Designing a minibinder against a TNase-like protein

The target is a TNase-like domain-containing protein from Alphaproteobacteria, or possibly one domain of it. The site combines a largely hydrophobic set of strand residues with neighboring loops, some acidic and some rich in glycine.

Target sequence: MPRLDCALPIARTCLTRFLAAGLLAAGLALPVGAAERLDGPYPADVLEVVDGDTLLVRARIWLGTDVTVAVRLRGIDAPEARGRCPAERDLARKATRRLGDLVADGSVHLTAITGDKYGGRVVATVTGSDGRVIADDLLGEGLARPYAGRARAGWCGG

Starting binder: GKEEALKLKAKMGEFFEKLKKAKNEAAKKGDKEKAILIDQLMVLILFLMVSFKSAMKSGKMTPEEMEKFRKKYEKIKEQLKKVLAQ

Backbone model:
């Protein structure tokens, strides 16, 4: 079960303000204590599709140093493979398979990277080799829902 | 075991803050190439810290696994020295 800090939705706005002005103004000092956001793009190899909104990747930033990490796709929530109803479990399989298709060439770029406060993952915007944001494809196909960090709607209709 | 892992976790966090300061210093000097290289090191250490937290949480931190994390950490530290020496 993904758990997100309600403060994550603010990261989008902090990115554009501070990065654009960072070289010009000492008076716009970086917020102390804010979650660190790394803008990218950073190339990565896909090692495993964990589920419909989670990839295991290896960072390819420098050839002599590789680090593996689980990446949650920013802004979406996918059905759980161990969900309580057959409809959720079936959608989870479809979402996982579709994510696998979207990353089939094994290459992605990561942007807007933050740490996952409650787990051992990073949260990032993930772009396929065709330049498309993968979360958008999953949302548009009904295989994931928008997620802003509060309460999750169920997948089982009630 | 657990004390050693917590010490390494703390060292990586301190190093991340050191990288952040070094990036800001390079940016203030207008050295974009150095700032970009340091930003790449920040991503590597962030990923290593997150992966280390995951391994600690799983309860599978053997001495061998711990040494793998330590070696990667030291390699990233070595790369910073190279970046700063240019």

The binder has 86 residues and three helices, and meets the target mainly through helix 2. All structures and changes in binding here come from computation, not experiment. Every edit is to the binder, and each mutant is compared with the baseline, the best design so far.

1. Binder K23, in helix 1, has no stable contact with the target. What does K23R do? Prediction: The mutant binds worse, and it cannot be placed on the target with confidence. Arginine keeps the positive charge, and the contacts offer no explanation. The edit is dropped.

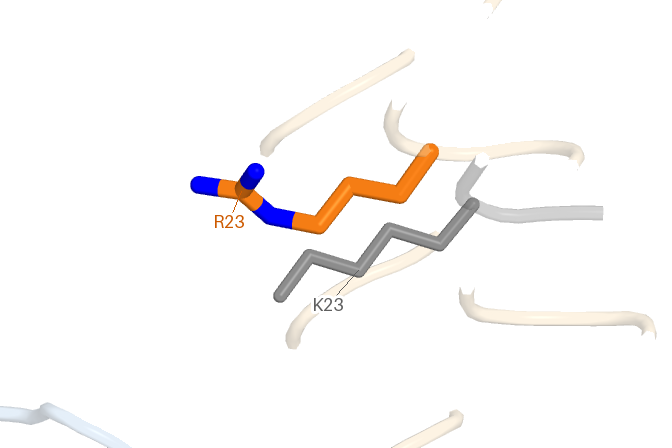
K23R, with no target residue near enough to draw; in close-ups the old side chain is gray, the new one orange and target residues blue. In every panel, a dashed line is a polar contact in that particular model; the description keeps to bonds found in a majority of the models.

2. In helix 2, Q40 rests against target I61, while F47 sits among target A59, V67, V69, L110, I113 and V122. How does Q40M+F47W fare? Prediction: Affinity decreases sharply, and no reliable complex emerges. Tryptophan may be too bulky for this hydrophobic pocket, although the methionine could share the blame. Neither edit is kept.

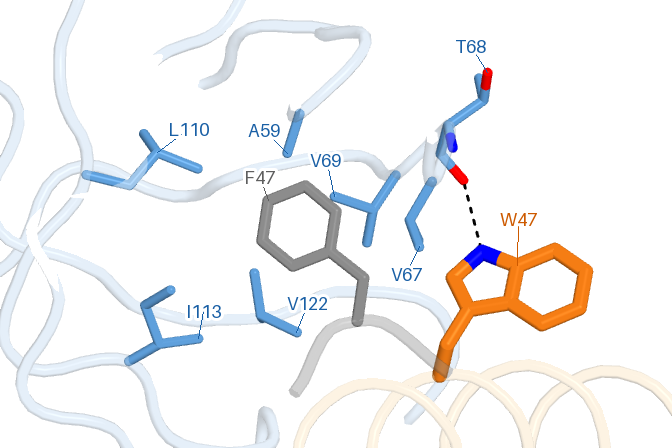
F47W among target A59, V67, V69, L110, I113 and V122.

3. Neither K11 in helix 1 nor Q79 in helix 3 makes lasting contact with the target. What follows from K11E+Q79F? Prediction: Binding is essentially unchanged. E11 stays out of the interface, and F79 reaches target L63. That hydrophobic contact brings no evident net gain, so the baseline stands.

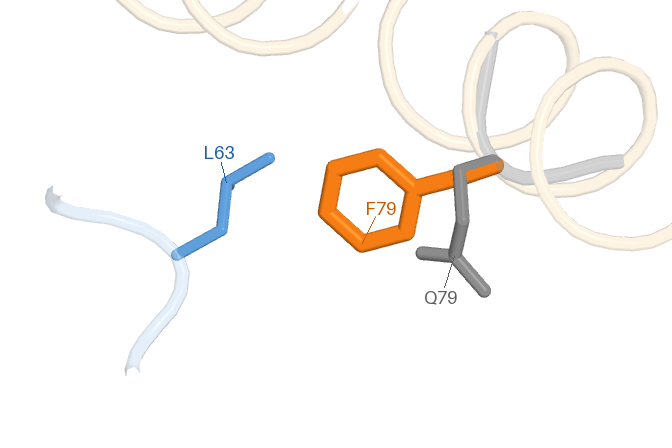
Q79F beside target L63.

4. Binder Q40 lies against the hydrophobic target residue I61. What happens with Q40L alone? Prediction: Affinity is lower, and the binding arrangement becomes uncertain. Leucine looks a natural partner for isoleucine, but this position may need a polar tip that can face water. Glutamine stays.

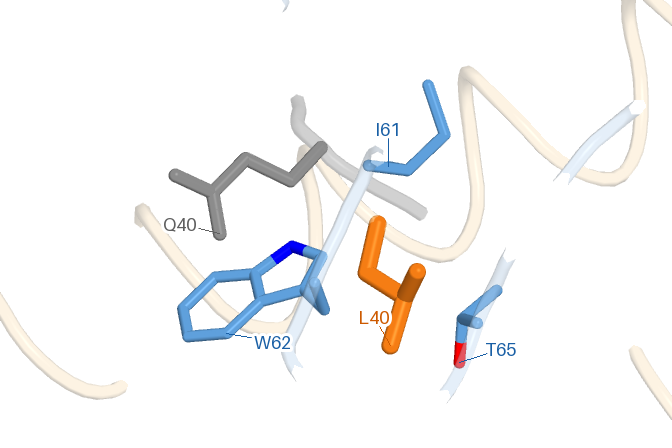
Q40L near target I61, W62 and T65.

5. Binder F47 occupies the pocket that includes target V67, V69 and I113. What is the effect of adding a hydroxyl with F47Y? Prediction: The edit is expected to hurt, and it leaves no dependable placement. The hydroxyl probably demands both room and a hydrogen-bond partner in a pocket lined with hydrocarbon. Phenylalanine is retained.

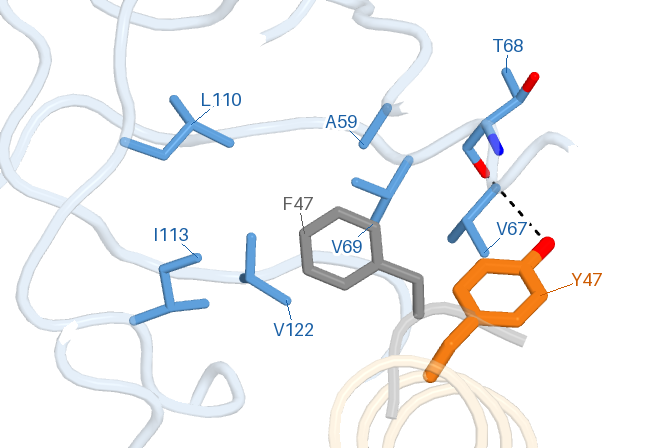
F47Y with target A59, V67, V69, L110, I113 and V122.

6. L46 in helix 2 touches target L38, and K75 in helix 3 hydrogen-bonds to the backbone of target G64. Where does L46Y+K75R lead? Prediction: Binding is reduced. Y46 hydrogen-bonds to the backbone of target E36 and G115 and contacts L38 and T114, but R75 has no lasting partner. The binder shifts, making some new contacts while F47 loses target A59 and L110. The disturbed pocket and lost G64 bond may outweigh the gains, and both edits are discarded.

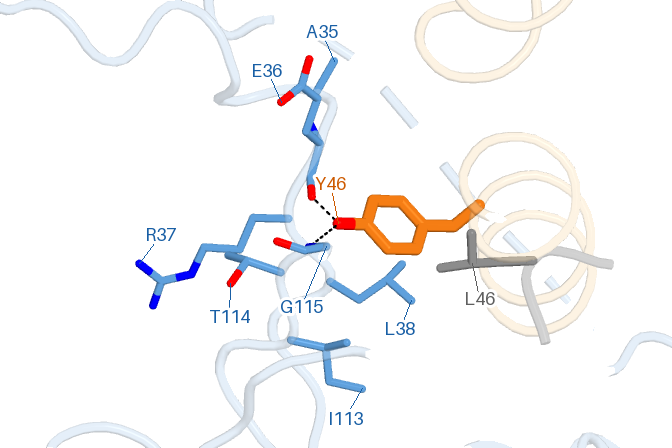
L46Y near target E36, L38, T114 and G115.

7. Along helix 2, L44 meets target I61 and T65, and V50 meets target V69, G120, R121 and V122. What comes of L44M+V50L? Prediction: The mutant binds far worse, with no trustworthy model of the complex. Leucine may crowd the loop around target G120, but its effect cannot be separated from that of M44. The baseline remains.

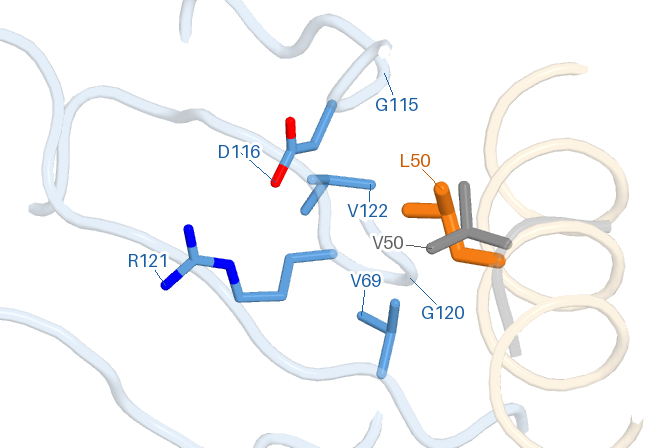
V50L with target V69, G120, R121 and V122.

8. M42, in helix 2, lies against target E36 and L38. How much does M42A matter? Prediction: Affinity stays about the same. A42 still touches L38, and nearby contacts rearrange: binder F16 moves from target E36 to L38, and binder K23 forms a salt bridge with target D39. The long side chain seems dispensable, but with no gain the edit is not adopted.

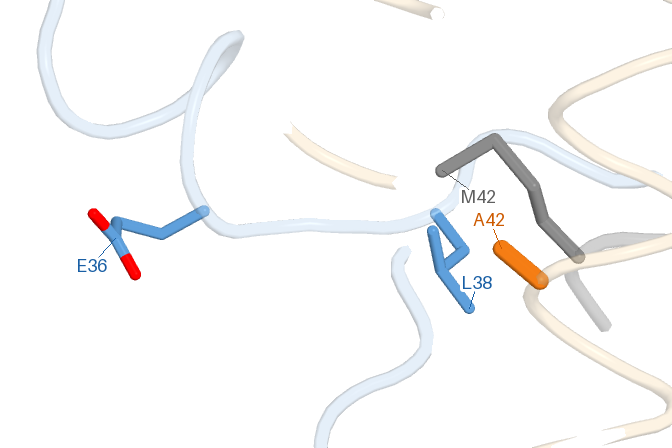
M42A beside target E36 and L38.

9. Binder Q40 contacts target I61, and K53, farther along helix 2, only grazes target G119. What does Q40R+K53E bring? Prediction: Affinity increases. R40 lies against target Y42 and W62, and E53 settles against G119. Binder L37, L41 and L44 also gain contact with W62, while S54 loses target G120. Arginine's flat, charged end suits aromatic rings and may help gather the helix around W62, though neither edit is tested alone. This mutant becomes the baseline.

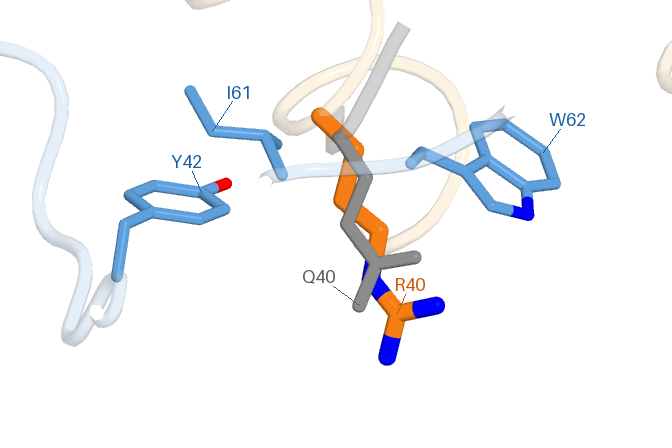
Q40R with target Y42, I61 and W62.

10. V83, in helix 3, just brushes target W62. What does the extra carbon of V83I do? Prediction: There is no appreciable change in binding. I83 makes fuller contact with W62, but the binder already engages that ring, which may leave little to gain. Valine stays.

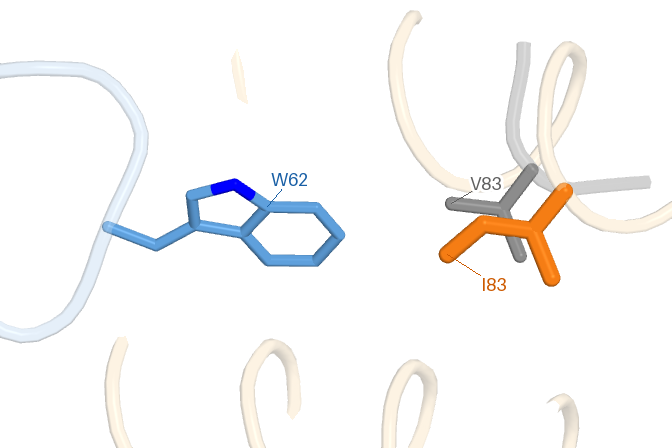
V83I beside target W62.

11. E17, in helix 1, has no regular partner on the target. How does the binder respond to E17P? Prediction: Affinity is much as before. P17 also stays off the target, while binder K23 and D39 pick up contacts with target D39. Proline usually disrupts a helix, so this apparent tolerance deserves caution. The edit is not carried forward.

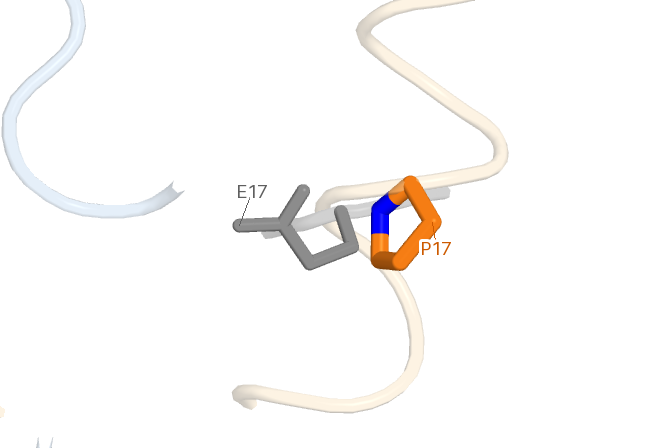
E17P, with no target residue close enough to show.

12. Binder F47 fills the hydrophobic pocket, and V83 sits at the edge of target W62. What about F47E+V83Y? Prediction: Binding is greatly reduced, and the binder has no convincing placement. Burying a carboxylate in place of a nonpolar ring is the likeliest cause, although Y83 may contribute. Both edits are set aside.

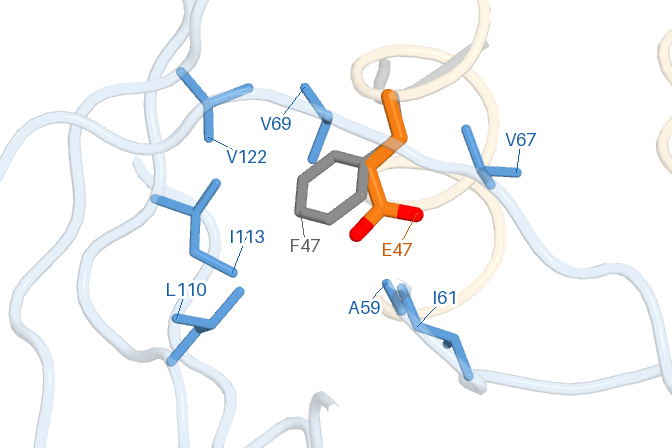
F47E amid target A59, V67, V69, L110, I113 and V122.

13. Binder K23 lightly touches target E36, and L37 in helix 2 leans on target W62. What results from K23F+L37P? Prediction: Affinity is far lower, and the complex cannot be modelled reliably. Proline may distort the main binding helix, while phenylalanine removes a positive charge near an acidic loop. Either could be responsible, and neither is kept.

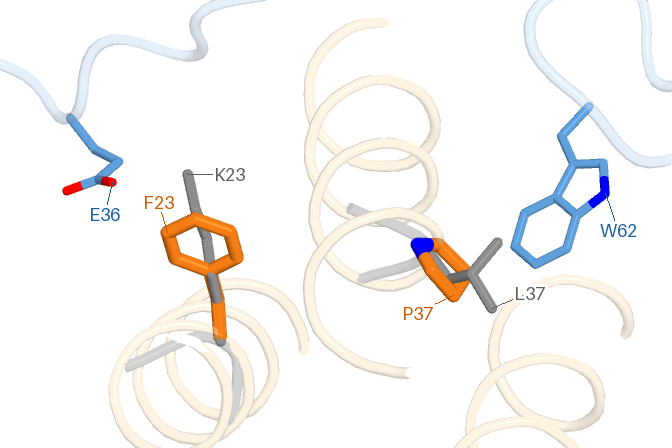
K23F+L37P with target E36 and W62.

14. Binder R40 contacts target Y42 and W62, while Q79 skims target W62 and L63. How does R40E+Q79M compare? Prediction: The pair is expected to hurt. E40 touches Y42 and I61 and hydrogen-bonds to W62, and M79 meets W62 and T65. Binder L48 gains target V67, but M42 loses target L38 and L46 loses target T114. Glutamate may suit the aromatic rings less well than arginine, though its effect is not isolated. The baseline holds.

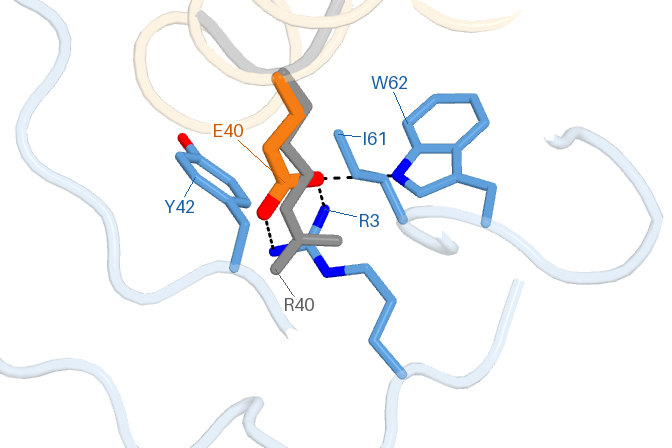
R40E with target Y42, I61 and W62.

15. Binder V50 sits against target V69, G120, R121 and V122. What happens when V50A shortens it? Prediction: Binding is improved. A50 keeps G120 and R121 but gives up both valines, and binder S54 regains target G120. A smaller side chain probably lets the helix sit more comfortably against this loop, consistent with the poor showing of the mutant carrying L50. Alanine also favors helix formation. V50A joins the baseline.

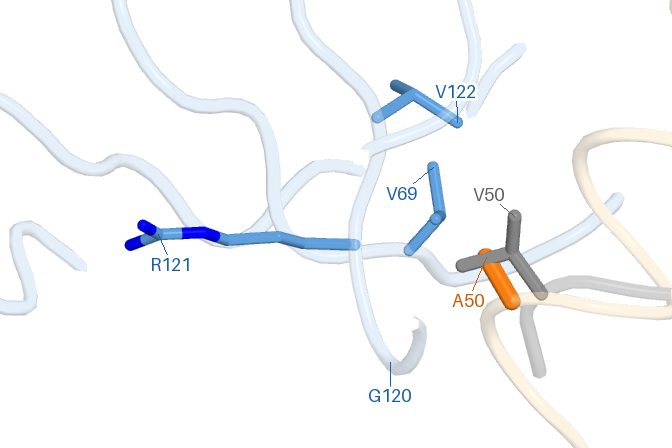
V50A with target V69, G120, R121 and V122.

16. In the current baseline, binder K23 forms a salt bridge with target E36, and binder D39, in helix 2, lies near that same negative charge. What is the effect of K23R+D39E? Prediction: Affinity is higher. R23 keeps the salt bridge, while E39 touches target L38 and hydrogen-bonds to the backbone of target D39, though it sits close to that residue's like charge. Glutamate's extra reach may account for the gain. K23R alone was predicted to hurt the starting design, so either its partner edit or the altered background appears to matter. Both edits are kept.

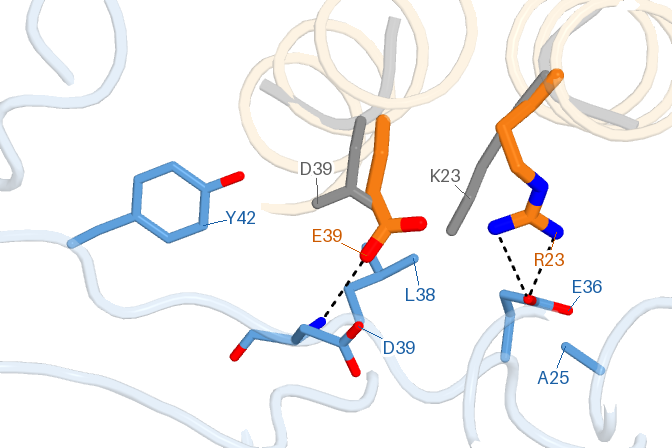
K23R+D39E near target E36, L38, D39 and Y42.

The best design overall carries K23R+D39E+Q40R+V50A+K53E. It is predicted to bind far better than the starting binder, and its interface is modelled with confidence.

Final binder: GKEEALKLKAKMGEFFEKLKKARNEAAKKGDKEKAILIERLMVLILFLMASFESAMKSGKMTPEEMEKFRKKYEKIKEQLKKVLAQ

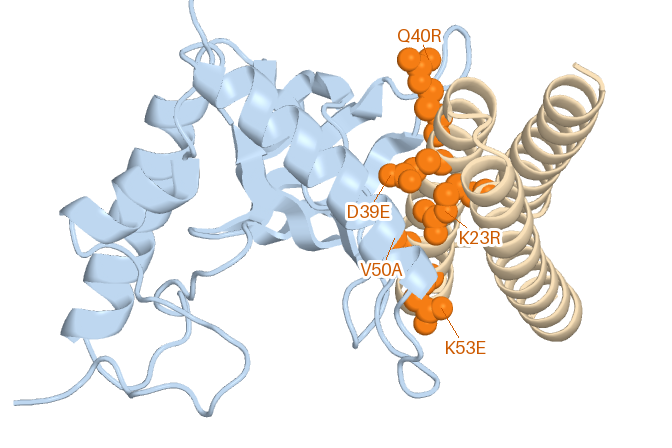
The final complex, with the target pale blue, the binder pale orange and side chains that differ from the start as orange spheres.

What, then, does this target want? The predictions favor a helix that sets binder F47 into the hydrophobic pocket around target V67, V69 and I113, with a small residue, A50, against the loop at target G120. They favor R40 between target Y42 and W62, with the aliphatic binder residues L37, L41, V43 and L44 covering the patch around target I61 and W62.

Polar contacts complete the modelled interface. Binder R23 pairs with target E36, E39 reaches the backbone of target D39, and E53 lies along target G119 and G120. Like R40, these side chains are supported only as parts of paired edits. Binder S51, K57, K72 and K75 hydrogen-bond to the target backbone at T68, Y118, D66 and G64, respectively.

The predictions argue against leucine at binder position 40 and tyrosine at 47. Less directly, they discourage tryptophan or a charge at 47, extra bulk at 46 or 50, glutamate at 40 and proline at 37. Added hydrophobic contact from positions 79 and 83 brings no predicted gain: on this surface, a good fit appears to matter more than additional contacts.